Biochemist: Which surface of the target does the binder cover?

Structural biologist: A patch of helices and adjoining loops on UbiJ, a bacterial accessory factor in ubiquinone biosynthesis. The binder is a nanobody of 117 residues. All structures and binding effects here are predictions from modelled interfaces, not measurements.

Biochemist: I number each chain sequentially, with no antibody scheme. The target is: MKTNPQPSRAVALMEITARAVLASREGVVGFADRVADIYLTTVPVDQQRVKFRPMVGDIQQISAAQKANRQTVDRLIKGEVLSFPIDLEDAWVLALPEPHQADALRMLSGRLGLLPAKARSPREAMESVADATRAYADFIARMAPIMADGVIDSRDQPYLKPALTELADLQAALASLQAQLTAALPGEGGKVIPMRGAA

The starting nanobody, our first parent sequence, is: QVQLAESGGGLVQPGGSLRLSCSASGGFSDFWRVGWYRQAPGKQRELVASIISILGDTTNYADSVKGRFTISRDNVEKRVYLEMNNLKPEDTAVYYCNARDFDGNYWGQGTQVTVSS

Modelled complex:
């Protein structure tokens, strides 16, 4: 990679976060409460390195914990802490409201040469295959005018967003199917994902 | 505006069971956090149980109710439940439904639960 610097991973995430907080009704208060709740409930207690206080007990205890947790989050957003904790990233991204969560996922994935695809809720396996088939057909249909000149460039501009939308749908369908297949493997949780019709 | 309504409170003997229900006018699918709080006479309101709904549902319980109470959510019926078993006199309180979306934090009016020995 040549000398075209981009912001560090943490700086880029904080820039997206600052925009999300500025655009939201509850601001940093709502964001911090979500970050702390997600972190405390999803990271095993013996692995928690960020010192969020549990928001449990009576209202006074909860309010005090929230105040402390909000200060922790605010210092991170403002860059007053030297490094961003890696184990906090999942909770941080999941706490972002749309469209800023999607922006963060796109940014984080792109830095590693990946494209984001959100897993969908489990559904009947036949429906999952049908979803992927439909998404592929829709994507190919959107690519047809782009491929007409053999080059993807700015002259394709009226077709690019529709094609990107269908590509995202295809990626999501494939990610869902991959998750189902992975969950059915021995030693990956040990249970078979049921294949049944919509109830 | 979001409105929450609790039901299912009442008088019960120790060791008995109750099921509290909370309804929301638009259902609960947009809430990242739903829960039950309670306030006993002369005490501060306290968290009883919650569901965090980000990557599936994760439930949490106060130590005093763990193993006896179960929180659940039914998206079809648009309700959140608190199943309360093996009730004790110290469970006597007004129970409040709480829900949070990305825009706000909402409370019901409360339902009285009385466990009388």
């Amino acid at each position: 990679m040549k000398t075209n610097p981009q912001p560090s991973r943490a700086v880029a995430l904080m820039e997206i976060t600052a925009r999300a907080v500025l655009a939201s009704r509850e601001g940093v208060v709502g964001f911090a409460d979500r970050v702390a709740d997600i972190y405390l409930t999803t990271v095993p207690v013996d692995q928690q390195r960020v010192k969020f206080r549990p928001m449990v007990g009576d209202i006074q205890q909860i309010s005090a914990a929230q105040k402390a947790n909000r200060q922790t989050v605010d210092r991170l957003i403002k860059g007053e802490v030297l490094s961003f904790p890696i184990d906090l990233e999942d909770a941080w991204v999941l706490a972002l409201p749309e469209p800023h969560q999607a922006d963060a996922l796109r940014m984080l994935s792109g830095r590693l040469g990946l494209l984001p695809a959100k897993a969908r809720s489990p559904r009947e396996a036949m429906e999952s295959v049908a979803d992927a088939t439909r998404a592929y057909a829709d994507f190919i249909a959107r690519m047809a005018p782009i491929m007409a000149d053999g080059v993807i460039d700015s002259r394709d501009q009226p077709y690019l967003k529709p094609a990107l939308t269908e590509l995202a749908d295809l990626q999501a369908a494939l990610a869902s199917l991959q998750a189902q297949l992975t969950a059915a493997l021995p030693g990956e949780g040990g249970k078979v994902i049921p294949m049944r019709g919509a109830a | 505006q979001v409105q929450l309504a609790e039901s299912g409170g009442g008088l019960v003997q120790p060791g008995g069971s109750l099921r509290l229900s909370c309804s929301a006018s638009g259902g609960f699918s947009d809430f990242w956090r739903v829960g039950w709080y309670r306030q006993a006479p002369g005490k501060q309101r306290e968290l009883v149980a919650s569901i965090i709904s980000i990557l599936g549902d994760t439930t949490n319980y106060a130590d005093s109710v763990k193993g006896r109470f179960t929180i659940s959510r039914d998206n079809v019926e648009k309700r959140v439940y608190l199943e309360m078993n093996n009730l004790k006199p110290e469970d006597t309180a007004v129970y409040y439904c709480n829900a949070r979306d990305f825009d706000g934090n909402y409370w019901g009016q409360g339902t009285q639960v009385t466990v009388s020995s």

What does Arg33Phe in the binder's CDR1 do to the strength of the complex?

Structural biologist: It is predicted to weaken it greatly. Arg33 forms a salt bridge with target Asp37, whereas the mutant has no reliable binding pose. A phenyl ring probably cannot replace a positive charge beside that carboxylate.

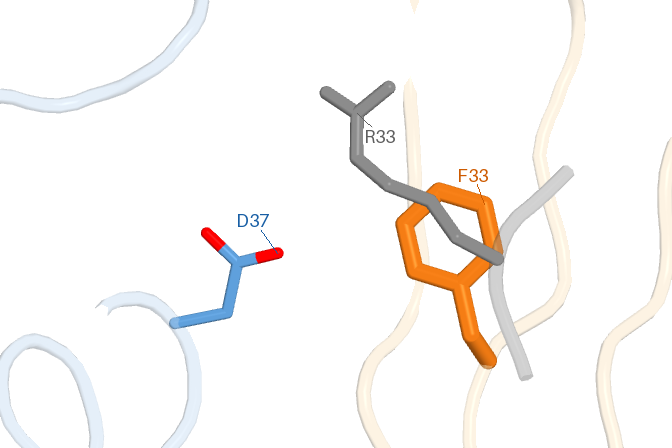
Arg33Phe beside target Asp37, with the old side chain gray, the new one orange and target residues blue. Throughout, dashed lines are the polar contacts of just the one model drawn; the discussion ignores those that don't recur across predictions.

Biochemist: Rate Leu55Phe/Phe102Glu/Asp103Asn as a modification.

Structural biologist: Very harmful, the model suggests. In the parent, CDR2's Leu55 touches target Leu94, while CDR3's Phe102 lies against target Arg34, Leu96 and Pro97 and Asp103 grazes Arg25 and Glu26. The mutant finds no dependable pose. Glutamate may suit Phe102's largely nonpolar site poorly, but the mutations are not separated.

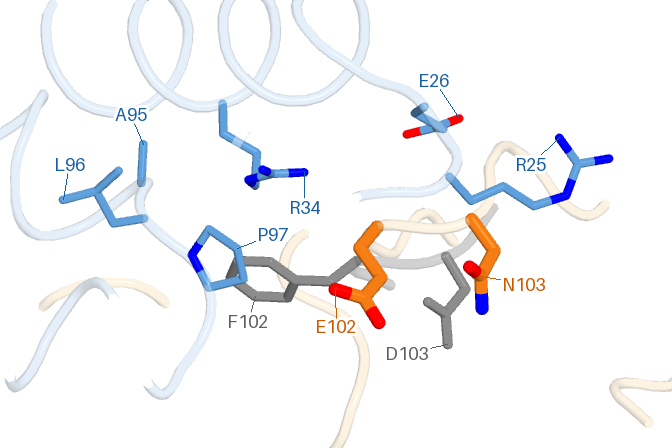
Phe102Glu/Asp103Asn overlaid on the parent's pose, near target Arg25, Glu26, Arg34, Leu96 and Pro97.

Biochemist: Does Trp32Tyr weaken or strengthen the association?

Structural biologist: It is predicted to strengthen it. Both CDR1 rings rest against target Arg34 and Asp37, but tyrosine adds a hydrogen bond to Asp37, which plausibly explains the gain. This becomes the parent sequence.

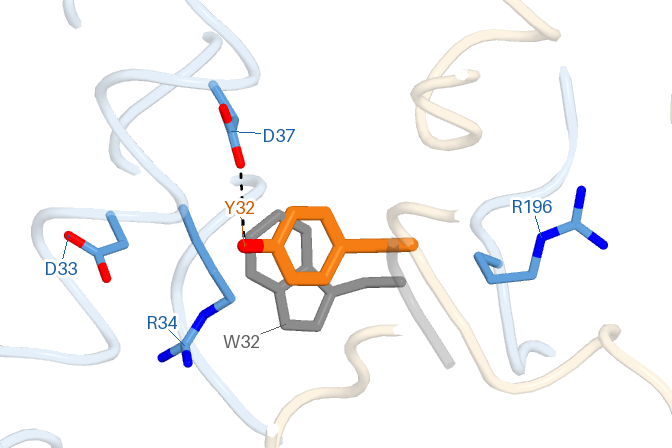
Trp32Tyr with target Arg34 and Asp37.

Biochemist: What does Tyr32His/Arg33Asn do to the complex?

Structural biologist: It weakens it sharply in the prediction. Histidine keeps tyrosine's contacts, but Asn33 offers target Asp37 only a hydrogen bond in place of the salt bridge. Binder Gln44 and Arg100 also lose packing against target Asp58 and Asp33, respectively. I suspect the lost charge, though histidine may contribute.

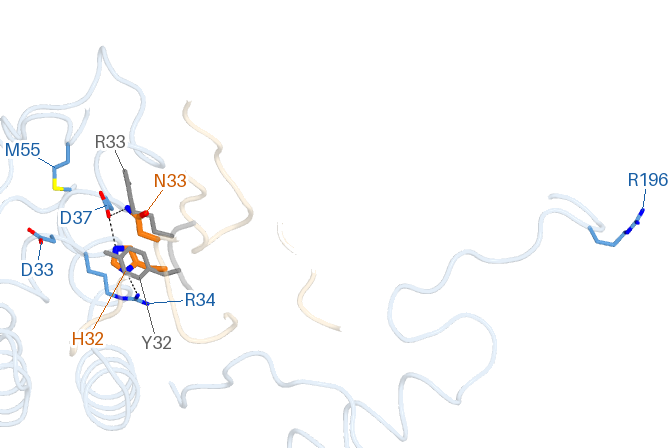
Tyr32His/Arg33Asn with target Asp33, Arg34 and Asp37.

Biochemist: How would you rate Phe31Leu?

Structural biologist: Neutral, by the prediction. Phe31 in CDR1 only brushes target Arg196, and leucine makes no lasting contact. Binder Ser53 and Ile54 pick up contacts with Arg196, and Leu55 with target Thr42, for no net benefit. The parent stays.

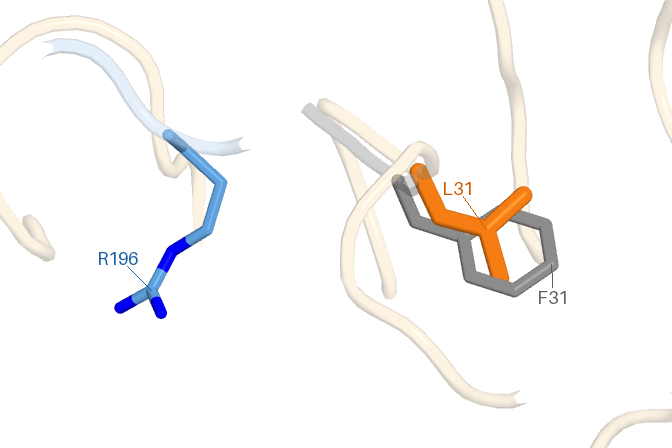
Phe31Leu near target Arg196.

Biochemist: Does Ser53Trp/Leu55Phe weaken or strengthen binding?

Structural biologist: Predicted binding is far weaker. Ser53 skims target Arg196 and Leu55 meets target Leu94, but with both enlarged no convincing pose emerges. The rings may crowd CDR2, and either could be responsible.

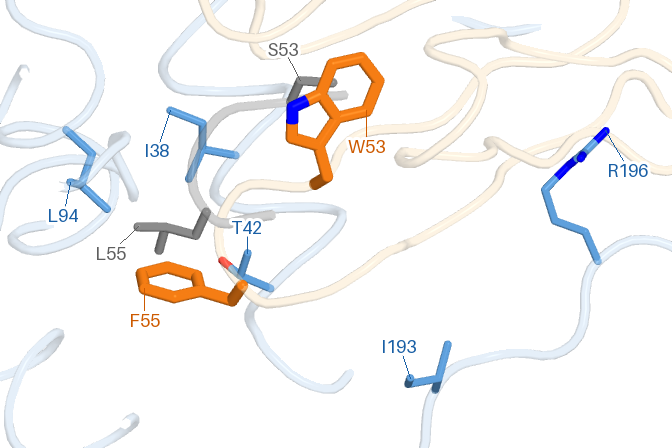
Ser53Trp/Leu55Phe with target Thr42, Leu94 and Arg196.

Biochemist: What is the effect of Asp30Leu/Tyr32Phe/Gly104Val?

Structural biologist: A large predicted loss, with no trustworthy pose. Asp30 in CDR1 and Gly104 in CDR3 hardly reach target Arg196 and Glu26, respectively. Phe32 lacks the hydroxyl for bonding to target Asp37, but the starting tryptophan managed without that bond, so altered loop shapes may also matter.

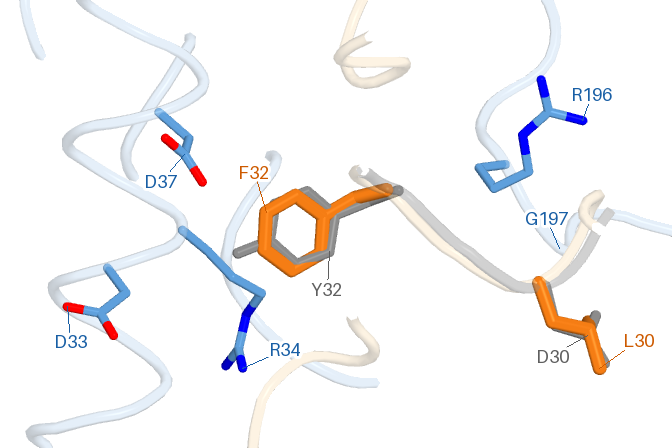
Asp30Leu/Tyr32Phe overlaid on the parent's pose, near target Arg34, Asp37 and Arg196.

Biochemist: Rate Phe31Leu/Asp103Val.

Structural biologist: Harmful, by the prediction. Leu31 again loses the faint contact with target Arg196, but that was neutral alone, which points to Asp103Val. Valine grazes target Arg25 and Glu26 just as aspartate does, so the contacts don't explain the loss.

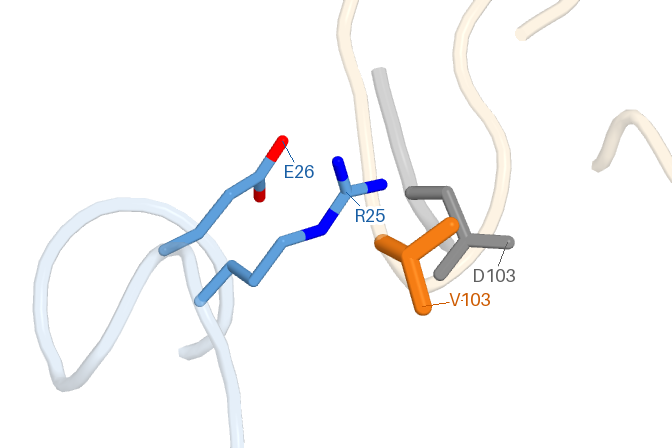
Asp103Val beside target Arg25 and Glu26.

Biochemist: Does Tyr32Asp/Ile52Thr/Ile54Val weaken or strengthen the association?

Structural biologist: It is expected to weaken it severely. In the parent's CDR2, Ile52 sits against target Asp37 and Thr41, and Ile54 against Ile38 and Leu94. The mutant has no settled pose. Asp32 would replace a hydrogen-bonding ring with a negative charge beside target Asp37, so repulsion is one plausible cause.

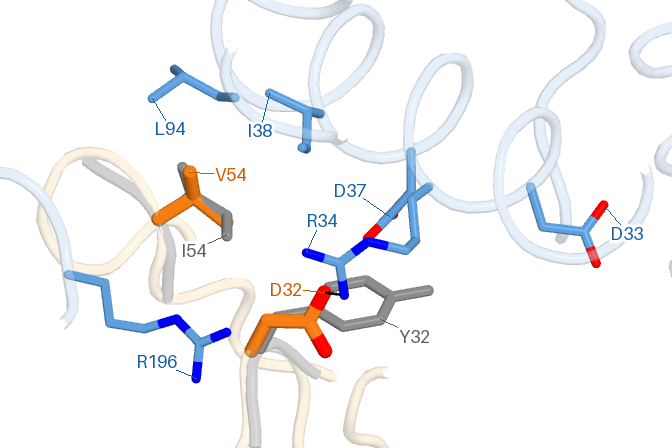
Tyr32Asp/Ile54Val with target Arg34, Asp37, Ile38 and Leu94.

Biochemist: What does Ile54Leu/Leu55Tyr do to the strength of the complex?

Structural biologist: Computed binding falls steeply. Both parent residues touch target Leu94, and the mutant cannot be placed with confidence. Moving the branch at 54 while adding a ring at 55 may spoil a close hydrophobic fit.

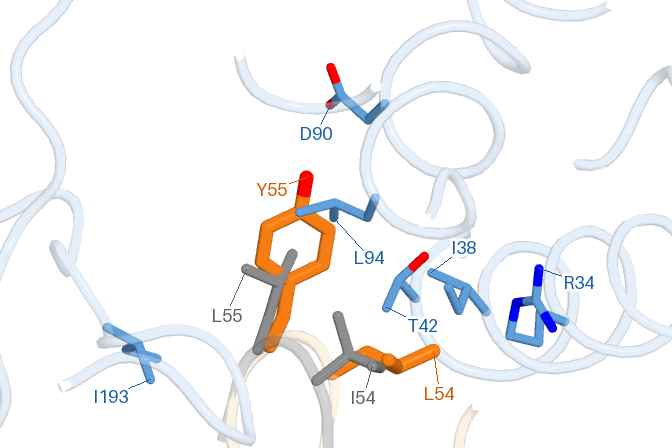
Ile54Leu/Leu55Tyr overlaid on the parent's pose, near target Ile38, Thr42 and Leu94.

Biochemist: How does Ser53Gln rate?

Structural biologist: Harmful, according to the model. Serine's light touch on target Arg196 disappears, and glutamine finds no steady partner. So small a contact hardly explains it; perhaps the CDR2 turn prefers a small residue here.

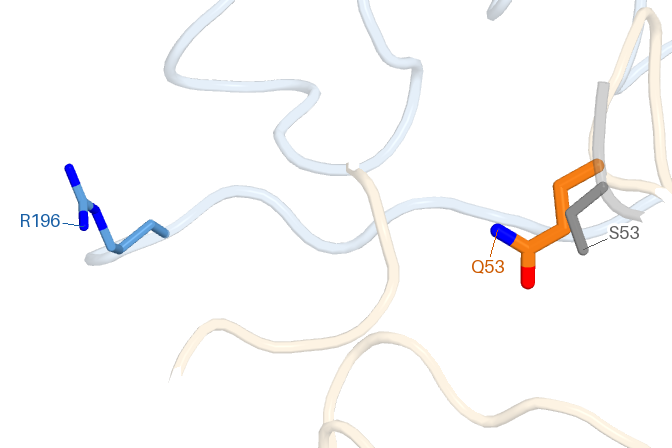
Ser53Gln near target Arg196.

Biochemist: Is the association weaker or stronger with Phe28Leu/Phe31Trp/Gly56Asp?

Structural biologist: Much weaker, as predicted. Position 28 in CDR1 makes no steady contact before or after, and Trp31 loses the faint one with target Arg196. In CDR2, Gly56 skims target Ile193, whereas Asp56 forms a salt bridge with Arg196. Evidently a new salt bridge guarantees nothing, and these contacts leave the drop unexplained.

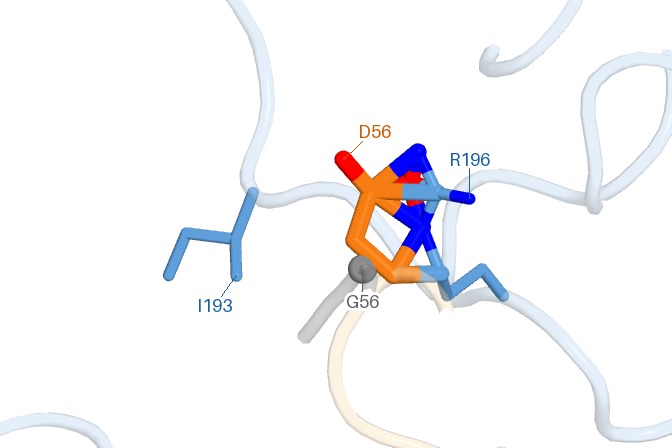
Gly56Asp with target Ile193 and Arg196.

Biochemist: What does Tyr32Trp/Ile52Val/Phe102Tyr do to binding?

Structural biologist: It is predicted to weaken it. Tyr102 keeps phenylalanine's contacts, adds target Ala95 and Arg196, and hydrogen-bonds to the backbone of target Leu94. However, Val52 only just reaches target Asp37 and Thr41, and Trp32, though now touching Arg196, gives up the hydrogen bond to Asp37. That reverses the earlier gain and may account for the loss.

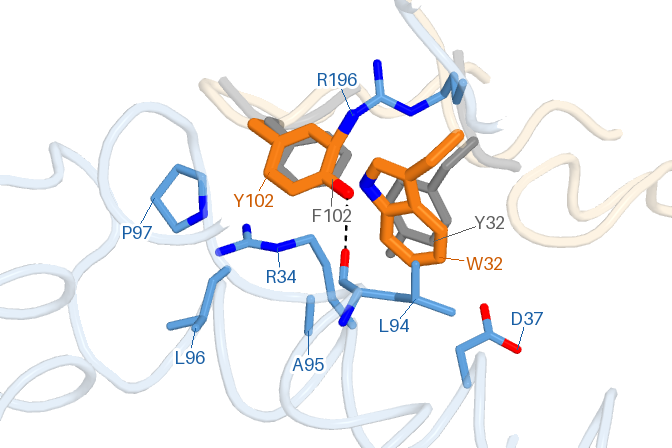
Tyr32Trp/Phe102Tyr with target Arg34, Asp37, Leu94, Leu96 and Pro97.

Biochemist: Rate Ile54Trp.

Structural biologist: Very harmful in the model. Isoleucine nestles against target Ile38 and Leu94, while tryptophan yields no credible pose. The indole is probably too large for that spot.

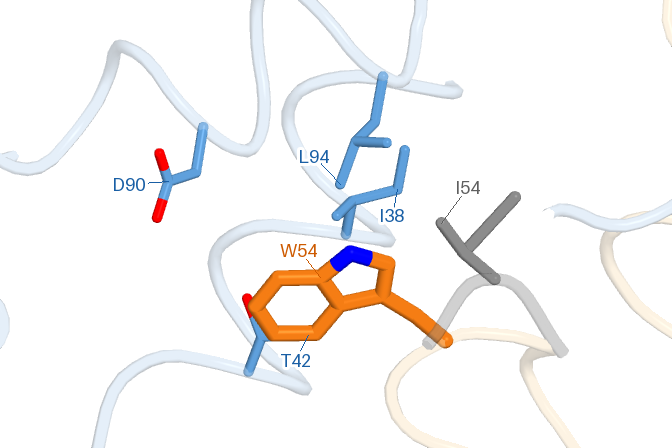
Ile54Trp overlaid on the parent's pose, near target Ile38 and Leu94.

Biochemist: Does Arg33Lys/Ile54Val weaken or strengthen the association?

Structural biologist: It strengthens the predicted association. Lysine keeps the salt bridge to target Asp37 and also lies snugly against it. Valine retains target Ile38 and Leu94, and binder Leu55 gains target Thr42. Slimmer side chains with the same chemistry may seat better, though neither earns the credit alone. Both enter the parent sequence.

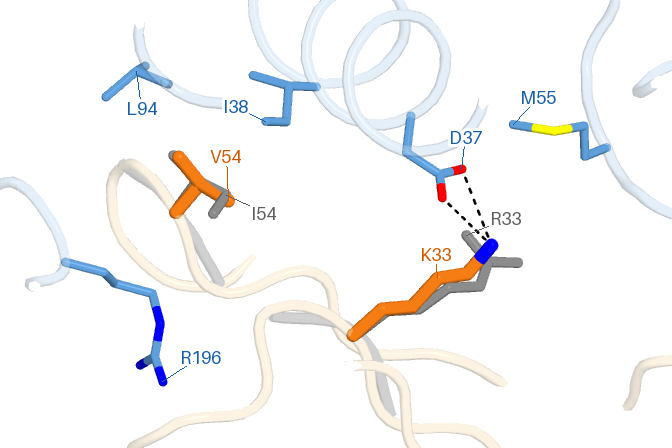
Arg33Lys/Ile54Val with target Asp37, Ile38 and Leu94.

Biochemist: What does Lys33Arg/Val54Leu do to the complex?

Structural biologist: It weakens it markedly in the prediction. Arginine keeps the salt bridge to target Asp37 but loses lysine's packing, and leucine touches target Ile38 but no longer Leu94. Since earlier parents carry arginine, I suspect leucine more. Unlike valine and isoleucine, it is not branched at the beta carbon.

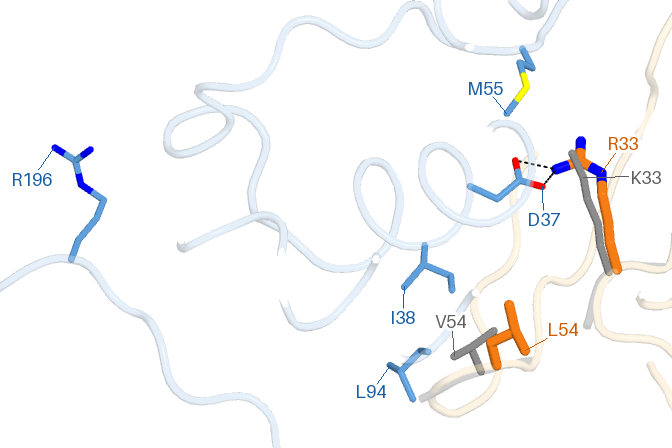
Lys33Arg/Val54Leu with target Asp37, Ile38 and Leu94.

Biochemist: How do you rate Ile52Val/Leu55Val/Thr58Lys?

Structural biologist: Beneficial, the prediction says. Val52 touches target Asp37 and Thr41, where this parent's isoleucine meets only Asp37. Val55 keeps target Thr42 but releases Leu94 and Ile193, and Lys58, also in CDR2, rests on target Thr41 as threonine does. A more compact loop may fit better, but the contacts give no clear cause. All these mutations are carried forward.

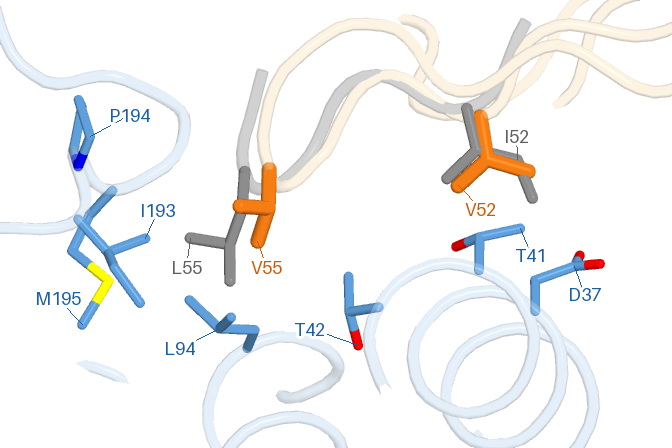
Ile52Val/Leu55Val with target Asp37, Thr41, Thr42, Leu94 and Ile193.

Biochemist: Which design is best overall?

Structural biologist: That one, with a confidently modelled interface and far better predicted binding than the start. It carries Trp32Tyr/Arg33Lys/Ile52Val/Ile54Val/Leu55Val/Thr58Lys and reads: QVQLAESGGGLVQPGGSLRLSCSASGGFSDFYKVGWYRQAPGKQRELVASIVSVVGDKTNYADSVKGRFTISRDNVEKRVYLEMNNLKPEDTAVYYCNARDFDGNYWGQGTQVTVSS

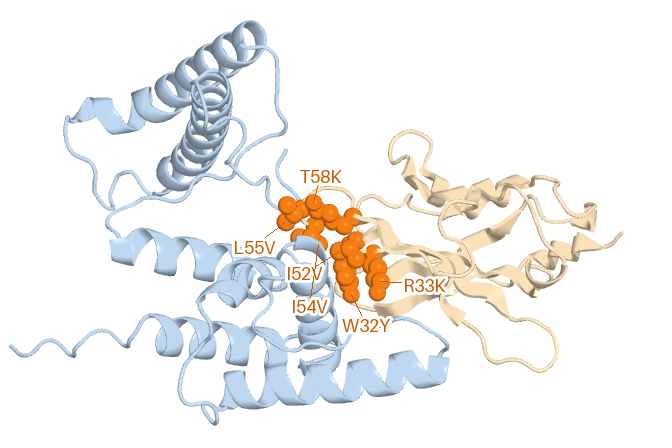
The final complex, target pale blue and binder pale orange, with side chains that differ from the start as orange spheres.

Biochemist: So what does this target want from a binder?

Structural biologist: The predictions favor building around target Asp37, with tyrosine at binder position 32 to pack and hydrogen-bond, and a positive charge at 33, lysine in the best design. In CDR2 they favor compact, beta-branched hydrophobic residues: Val54 against target Ile38 and Leu94, Val52 against Asp37 and Thr41, and Val55 against Thr42. Those valines arrive alongside other mutations, so their individual worth is uncertain.

In CDR3, the best design keeps Phe102 against target Arg34 and Ala95 to Pro97, Arg100 salt-bridged to target Asp33, and Asp103 hydrogen-bonded to target Arg25 through a backbone contact. Framework residues 44 to 47 lie along target Val56 to Gln60 with backbone hydrogen bonds, though no mutant probes them.

The predictions argue against removing the charge at binder position 33, enlarging Ser53 or putting tryptophan at 54. Less directly, they disfavor leucine at 54, aromatic rings at 55, acidic residues at 32 or 102, and valine at 103. New contacts with target Arg196 bring no predicted gain in any mutant that makes them.